Interviewer: What is the target?

Designer: A putative signal protein with an HD-GYP domain, from Gammaproteobacteria. The sequence may cover only one domain. The site is a patch of strands and loops.

Interviewer: The target sequence is: MRRLGIYPVGSLVRLESQKLAVVIEQSPDSLLKPRVRVFYSAKLRSHVLVQDIDLSRPDCQDRIAQMESPTDWGFRDLEKLWLP

The starting 94-residue minibinder is: PSLRDVARAISEALRSLPKEPSVEQYAAALAAVYDRYKDRFSPEELALVFNDSVEKQVDEIPPSSPAALRNLAEAFKLVNRRILAAVEEERRRQ

The predicted pose of the binder on its target:
Amino acid sequence: MRRLGIYPVGSLVRLESQKLAVVIEQSPDSLLKPRVRVFYSAKLRSHVLVQDIDLSRPDCQDRIAQMESPTDWGFRDLEKLWLP
Amino acid sequence: PSLRDVARAISEALRSLPKEPSVEQYAAALAAVYDRYKDRFSPEELALVFNDSVEKQVDEIPPSSPAALRNLAEAFKLVNRRILAAVEEERRRQ
Repeated sequence: MRRLGIYPVGSLVRLESQKLAVVIEQSPDSLLKPRVRVFYSAKLRSHVLVQDIDLSRPDCQDRIAQMESPTDWGFRDLEKLWLP
Repeated sequence: PSLRDVARAISEALRSLPKEPSVEQYAAALAAVYDRYKDRFSPEELALVFNDSVEKQVDEIPPSSPAALRNLAEAFKLVNRRILAAVEEERRRQ
């Protein structure tokens, strides 16, 4: 039995592409594929141009690999990425 | 020129460096490509192609040591800061 993942708005996630993003909008029809705001490359350990990705789109090849802890990464002020 | 030309220039610049490049050597190589193309493409386009091309370089032809990888990542951070600052400046003018 697979466990369903729920990624609340504001969650820090790592994508399979090794991008870090915050969840900005849940998708009720696709609980594992929310809309996310990418801001960081874990591969290069650097901030990148902010991009919004709807993981639920059929042409999207990326997916959430795991949740991440902001304190483990030293991020502060992540709420700026998802609060209006 | 196309963004494919930029990606190729990045790959060629990184591969032409000596063994075990310093942060300064990596940064100069990336900056030279940025300077060559910054008037021909938007800073947003350049931010995306630089990120993608350096990540591909790490995947396909990884630096020879953990220290070289750290130096590349540090150099990318320096050049990318310039590019992202240009993005912010352009957005302010709209």

How do they meet?

Designer: Binder helices 3 and 4 face target Lys19, Ser41, the stretch from Lys43 to Leu49, and Gln51. All structures and outcomes here are computed from modelled interfaces, not measured. Each design is compared with the parent sequence, the best so far.

Interviewer: How does a binder with Val54Tyr, Asp59Ser and Leu84Ile fare?

Designer: Far worse, by prediction, with no reliable placement. In the parent, Val54 rests against target Leu44, Asp59 forms a salt bridge with target Lys43, and Leu84 covers target Val48 and Leu49. With all three changed, none can be singled out.

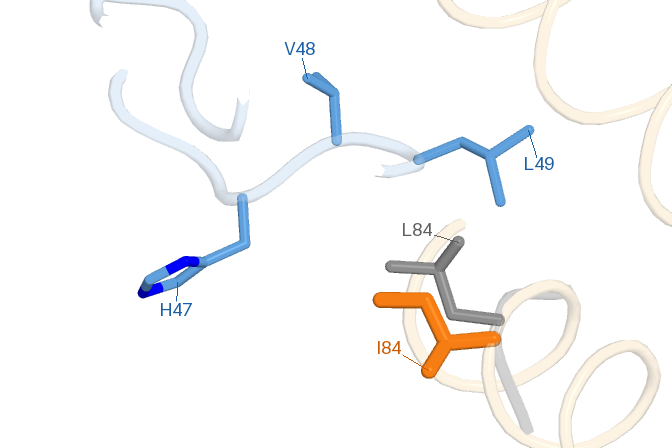
Leu84Ile overlaid on the parent's pose near target His47, Val48 and Leu49, with the old side chain gray, the new one orange and target residues blue. Only one of the repeated predictions is pictured each time, with dashes for its possible hydrogen bonds; some don't hold up in repeat predictions, and the text doesn't count them.

Interviewer: Is Ala47Met with Leu48Trp and Phe76Gln enhancing, neutral or detrimental?

Designer: Strongly detrimental in the prediction, and the pose is uncertain. Ala47 and Leu48 normally meet target Leu49, Leu48 also reaches target Gln51, and Phe76 lies against target Leu44 and Ser46. Added bulk or the lost aromatic ring could be responsible.

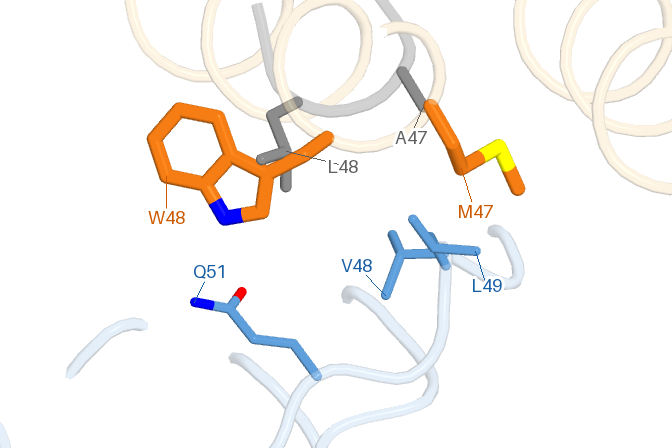
Leu48Trp and Ala47Met beside target Val48, Leu49 and Gln51.

Interviewer: How would you categorise Val54Phe?

Designer: As sharply affinity-reducing in the model, with no dependable pose. Phenylalanine is hydrophobic like valine but much larger, so I infer that the space beside target Leu44 is restricted.

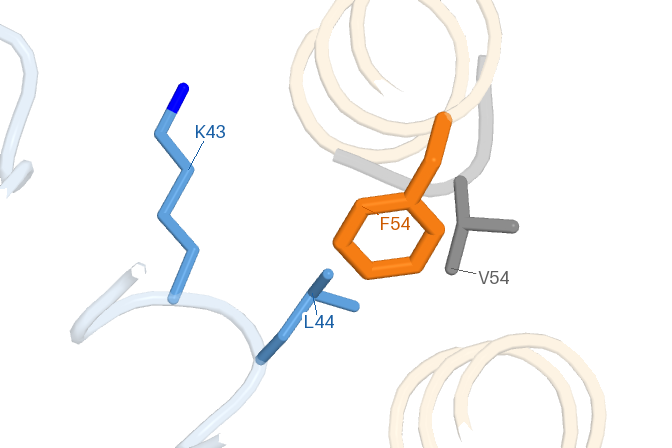
Val54Phe beside target Lys43 and Leu44.

Interviewer: What would you expect from Glu55Ala, Ala73Arg and Leu84Ala?

Designer: Expect much weaker binding; the complex is poorly defined. The parent's Glu55 makes a salt bridge to target Lys19, hydrogen-bonds to Ser41 and leans against Lys43 and Leu44. Alanine cannot supply those polar bonds. The other edits put a long cation by target Leu44 and trim the cover over Val48 and Leu49, so blame may be shared.

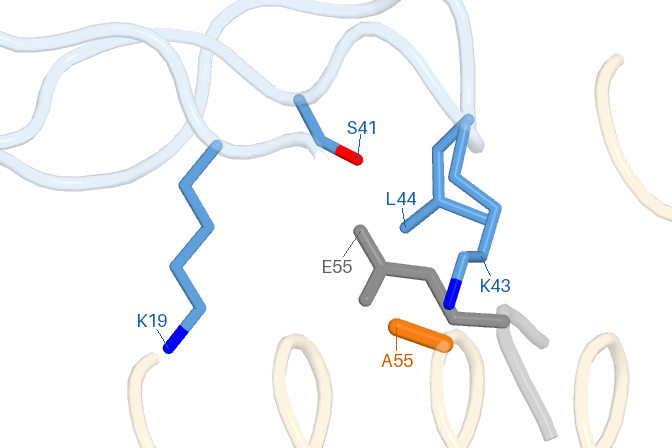
Glu55Ala among target Lys19, Ser41, Lys43 and Leu44.

Interviewer: How does the design with Leu48Phe, Asn51Ala and Phe76Tyr compare?

Designer: It is predicted to fare worse. The new aromatics keep their predecessors' partners. Ala51, however, loses the asparagine's hydrogen bond to target Lys19 and only grazes Leu44 and Val48, while binder Val87 loses target Leu49. Thinner packing is a plausible cause.

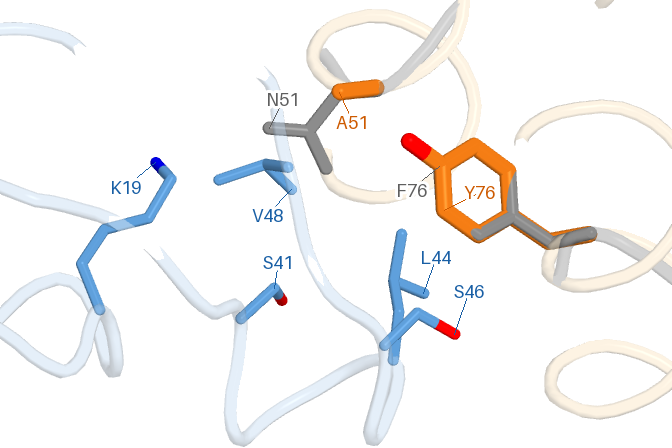
Phe76Tyr and Asn51Ala with target Lys19, Ser41, Leu44, Ser46 and Val48.

Interviewer: How would you classify Val54Tyr, Glu55Gln and Asp59Ser together?

Designer: As predicted to be highly detrimental, with no settled binding mode. They remove the charges that pair with target Lys19 and Lys43 and put a large ring beside Leu44. Any of these might matter.

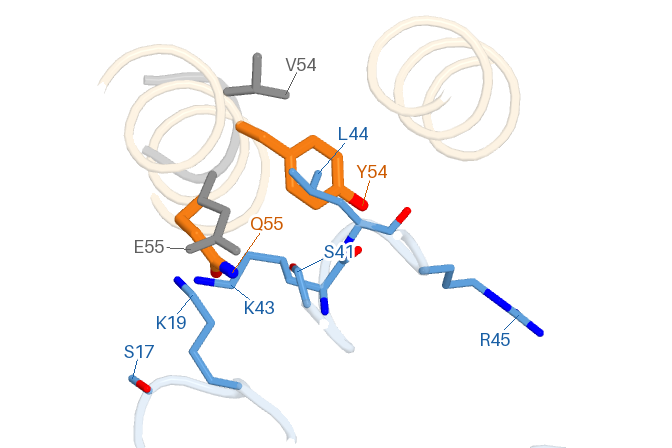
Glu55Gln and Val54Tyr overlaid on the parent's pose, with target Lys19, Ser41, Lys43 and Leu44.

Interviewer: Which category does Val58His fall into?

Designer: Affinity-enhancing, as modelled. Valine touches only target Lys43, whereas histidine reaches Leu44 too, and binder Lys77 gains contact with target Arg45. The ring probably covers this loop more fully. This design becomes the parent sequence.

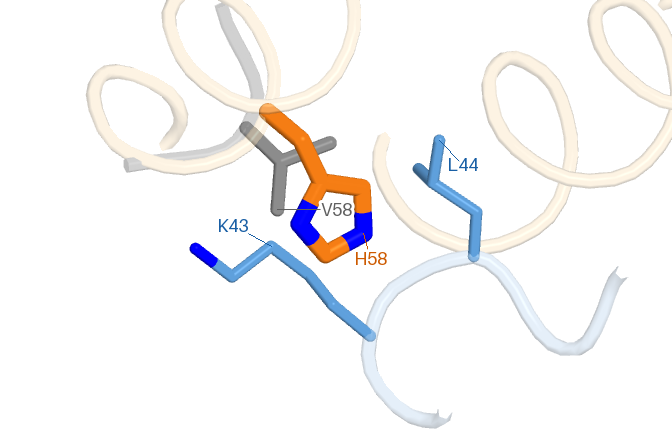
Val58His beside target Lys43 and Leu44.

Interviewer: What should we expect from Glu55Leu, Ala73Leu and Asn80Ile?

Designer: Expect binding to weaken greatly. Leu55 still touches target Lys43 and Leu44 but gives up the bonds to Lys19 and Ser41. Leu73 keeps target Leu44, while Ile80 loses the asparagine's hydrogen bonds to target Ser46 and the His47 backbone. Binder Asn51, His58 and Lys77 shed contacts too. Hydrophobic contact apparently cannot replace this polar network.

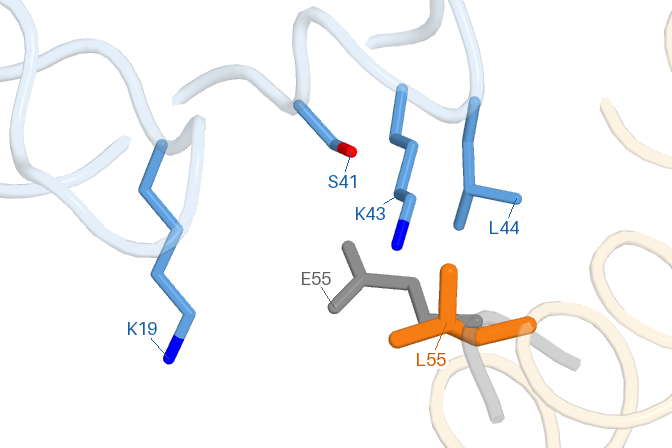
Glu55Leu among target Lys19, Ser41, Lys43 and Leu44.

Interviewer: How do Leu48Phe, Glu55Arg and Lys77Arg fare?

Designer: Far worse in the prediction, with no trustworthy pose. The parent's Leu48 meets target Leu49 and Gln51, and its Lys77 hydrogen-bonds to the target's Arg45 backbone. I suspect repulsion between binder Arg55 and the target lysines, but this design doesn't isolate it.

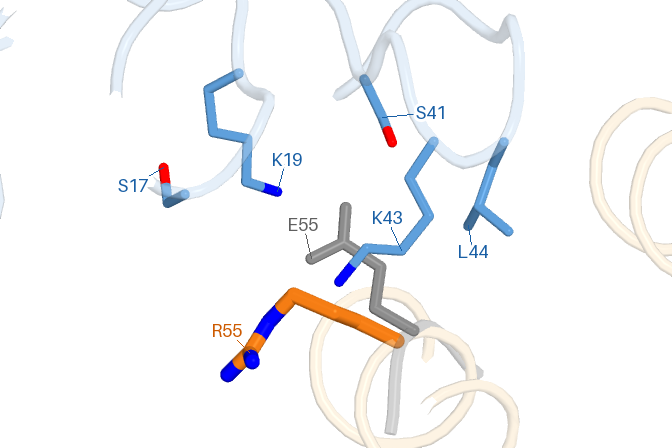
Glu55Arg overlaid on the parent's pose, with target Ser17, Lys19, Ser41, Lys43 and Leu44.

Interviewer: Is Asp59Ser alone enhancing, neutral or detrimental?

Designer: Markedly detrimental, the model predicts. Serine hydrogen-bonds to target Lys43, but the aspartate's salt bridge and packing are gone. That suggests this lysine needs an opposite charge, and a small polar partner is not enough.

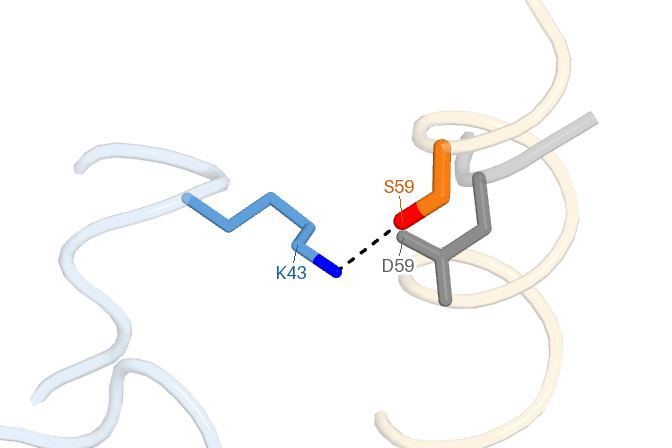
Asp59Ser beside target Lys43.

Interviewer: How would you categorise Glu44Ala, Glu55Lys and Ala73Arg?

Designer: As heavily affinity-reducing by prediction, with the placement unresolved. Binder Glu44, which touches target Leu49, is shortened, and positive charges replace Glu55 and Ala73 near target Lys19, Lys43 and Arg45. Electrostatic mismatch is a reasonable guess.

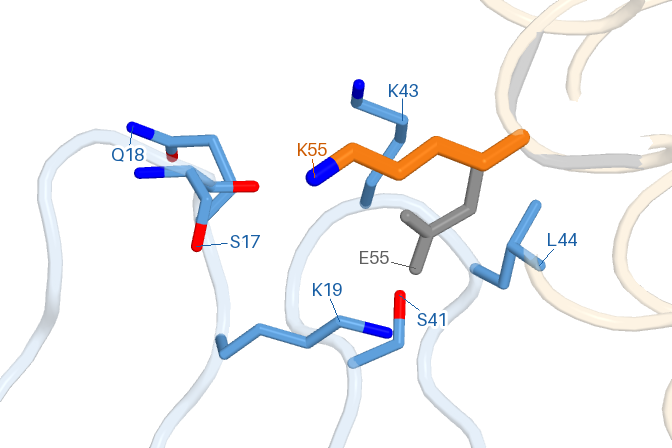
Glu55Lys overlaid on the parent's pose, with target Lys19, Ser41, Lys43 and Leu44.

Interviewer: What would you expect of Val54Thr?

Designer: Expect far weaker binding, without a clear pose. Threonine has nearly valine's shape but brings a hydroxyl to the contact with target Leu44. Taken with Val54Phe, this suggests the position must be both compact and nonpolar.

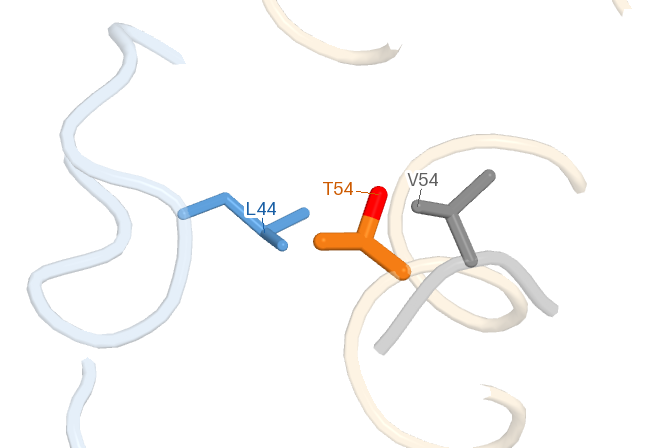
Val54Thr overlaid on the parent's pose beside target Leu44.

Interviewer: How does a design with Ala47Met, Glu55Ala and Asp59Asn do?

Designer: It is predicted to do far worse, and cannot be placed reliably. The acids that pair with target Lys19 and Lys43 both become neutral, which may suffice, although the larger side chain by target Leu49 could contribute.

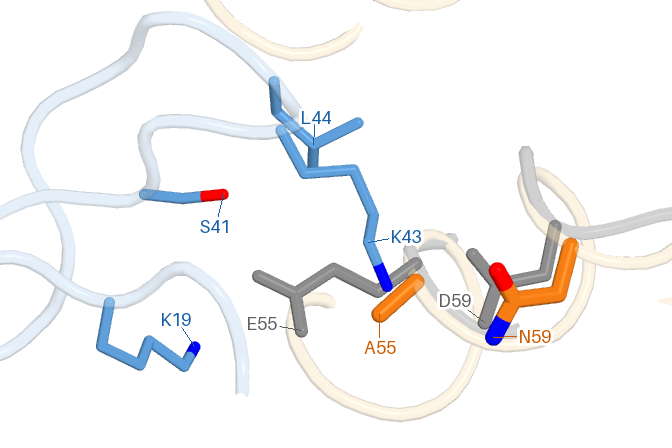
Glu55Ala and Asp59Asn overlaid on the parent's pose, with target Lys19, Ser41, Lys43 and Leu44.

Interviewer: How would you classify Glu55Ile?

Designer: As severely detrimental in the model, with no convincing pose. Isoleucine can neither pair with target Lys19 nor hydrogen-bond to Ser41. As a lone edit, it supports the inference that Glu55 anchors the interface, though its branched shape may also fit poorly.

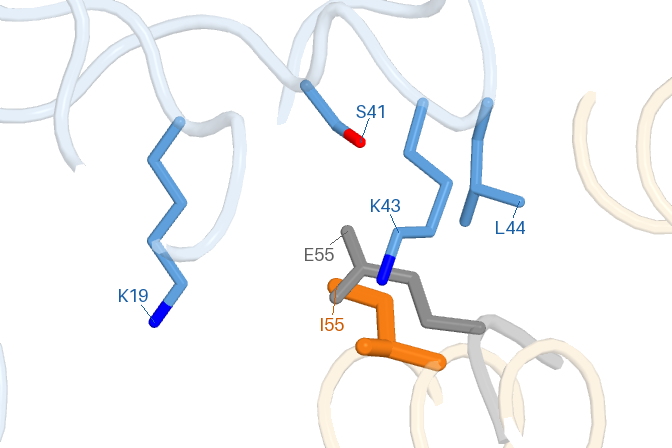
Glu55Ile among target Lys19, Ser41, Lys43 and Leu44.

Interviewer: Where do Leu48Gln, Asn51Gln and Ala73Gln fall?

Designer: In the affinity-reducing category, by prediction. Binder Gln48 only brushes the leucine's partners, target Leu49 and Gln51. Binder Gln51 trades the bond to target Lys19 for one to the Leu49 backbone. Gln73 keeps target Leu44 and adds Arg45 and a hydrogen bond to the Lys43 backbone, but binder His58 loses Leu44 and Lys77 loses Arg45. The losses seem to outweigh the new bonds.

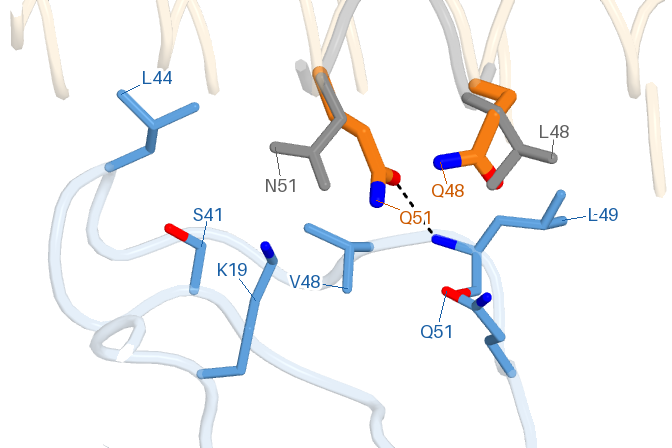
Asn51Gln and Leu48Gln with target Lys19, Val48, Leu49 and Gln51.

Interviewer: What would you expect from Asn51Leu, Ser53Ala and Ala73Gln?

Designer: Expect stronger binding, probably. Leu51 gives up the hydrogen bond to target Lys19 but nestles against that residue and Val48. Gln73 again adds target Arg45 and the Lys43 backbone bond, and binder His58 now bonds to that backbone too. Position 53 has no lasting target contact either way, though alanine generally favors helices. No single edit can take the credit, and all three are carried forward.

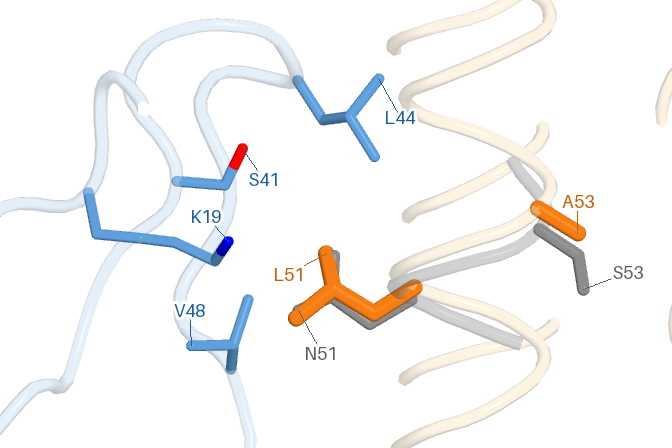
Asn51Leu and Ser53Ala with target Lys19, Ser41, Leu44 and Val48.

Interviewer: Which design is best overall?

Designer: That one, combining Asn51Leu, Ser53Ala, Val58His and Ala73Gln. It is predicted to bind far better than the start, with a confidently modelled interface.

Its sequence is: PSLRDVARAISEALRSLPKEPSVEQYAAALAAVYDRYKDRFSPEELALVFLDAVEKQHDEIPPSSPAALRNLQEAFKLVNRRILAAVEEERRRQ

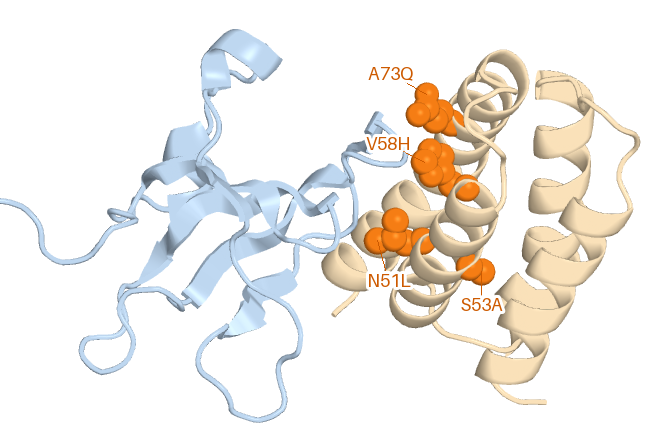
The final complex, with the target pale blue, the binder pale orange and side chains that differ from the start as orange spheres.

Interviewer: What does this target want from a binder?

Designer: The predictions favor acids at binder positions 55 and 59, facing target Lys19 and Lys43, with Glu55 also bonding to Ser41. Around target Leu44 they favor compact, nonpolar Val54 and the longer reach of His58. The best design also has Phe76 there, Leu51 against target Lys19 and Val48, and Gln73 and Asn80 bonding to the target's backbone. Its Ala47, Leu48, Leu84 and Val87 cover target Leu49. Support for those residues is less direct, since they change only in groups or not at all. The predictions argue against neutralising either acid, reversing the charge at 55, or putting an aromatic ring or hydroxyl at 54.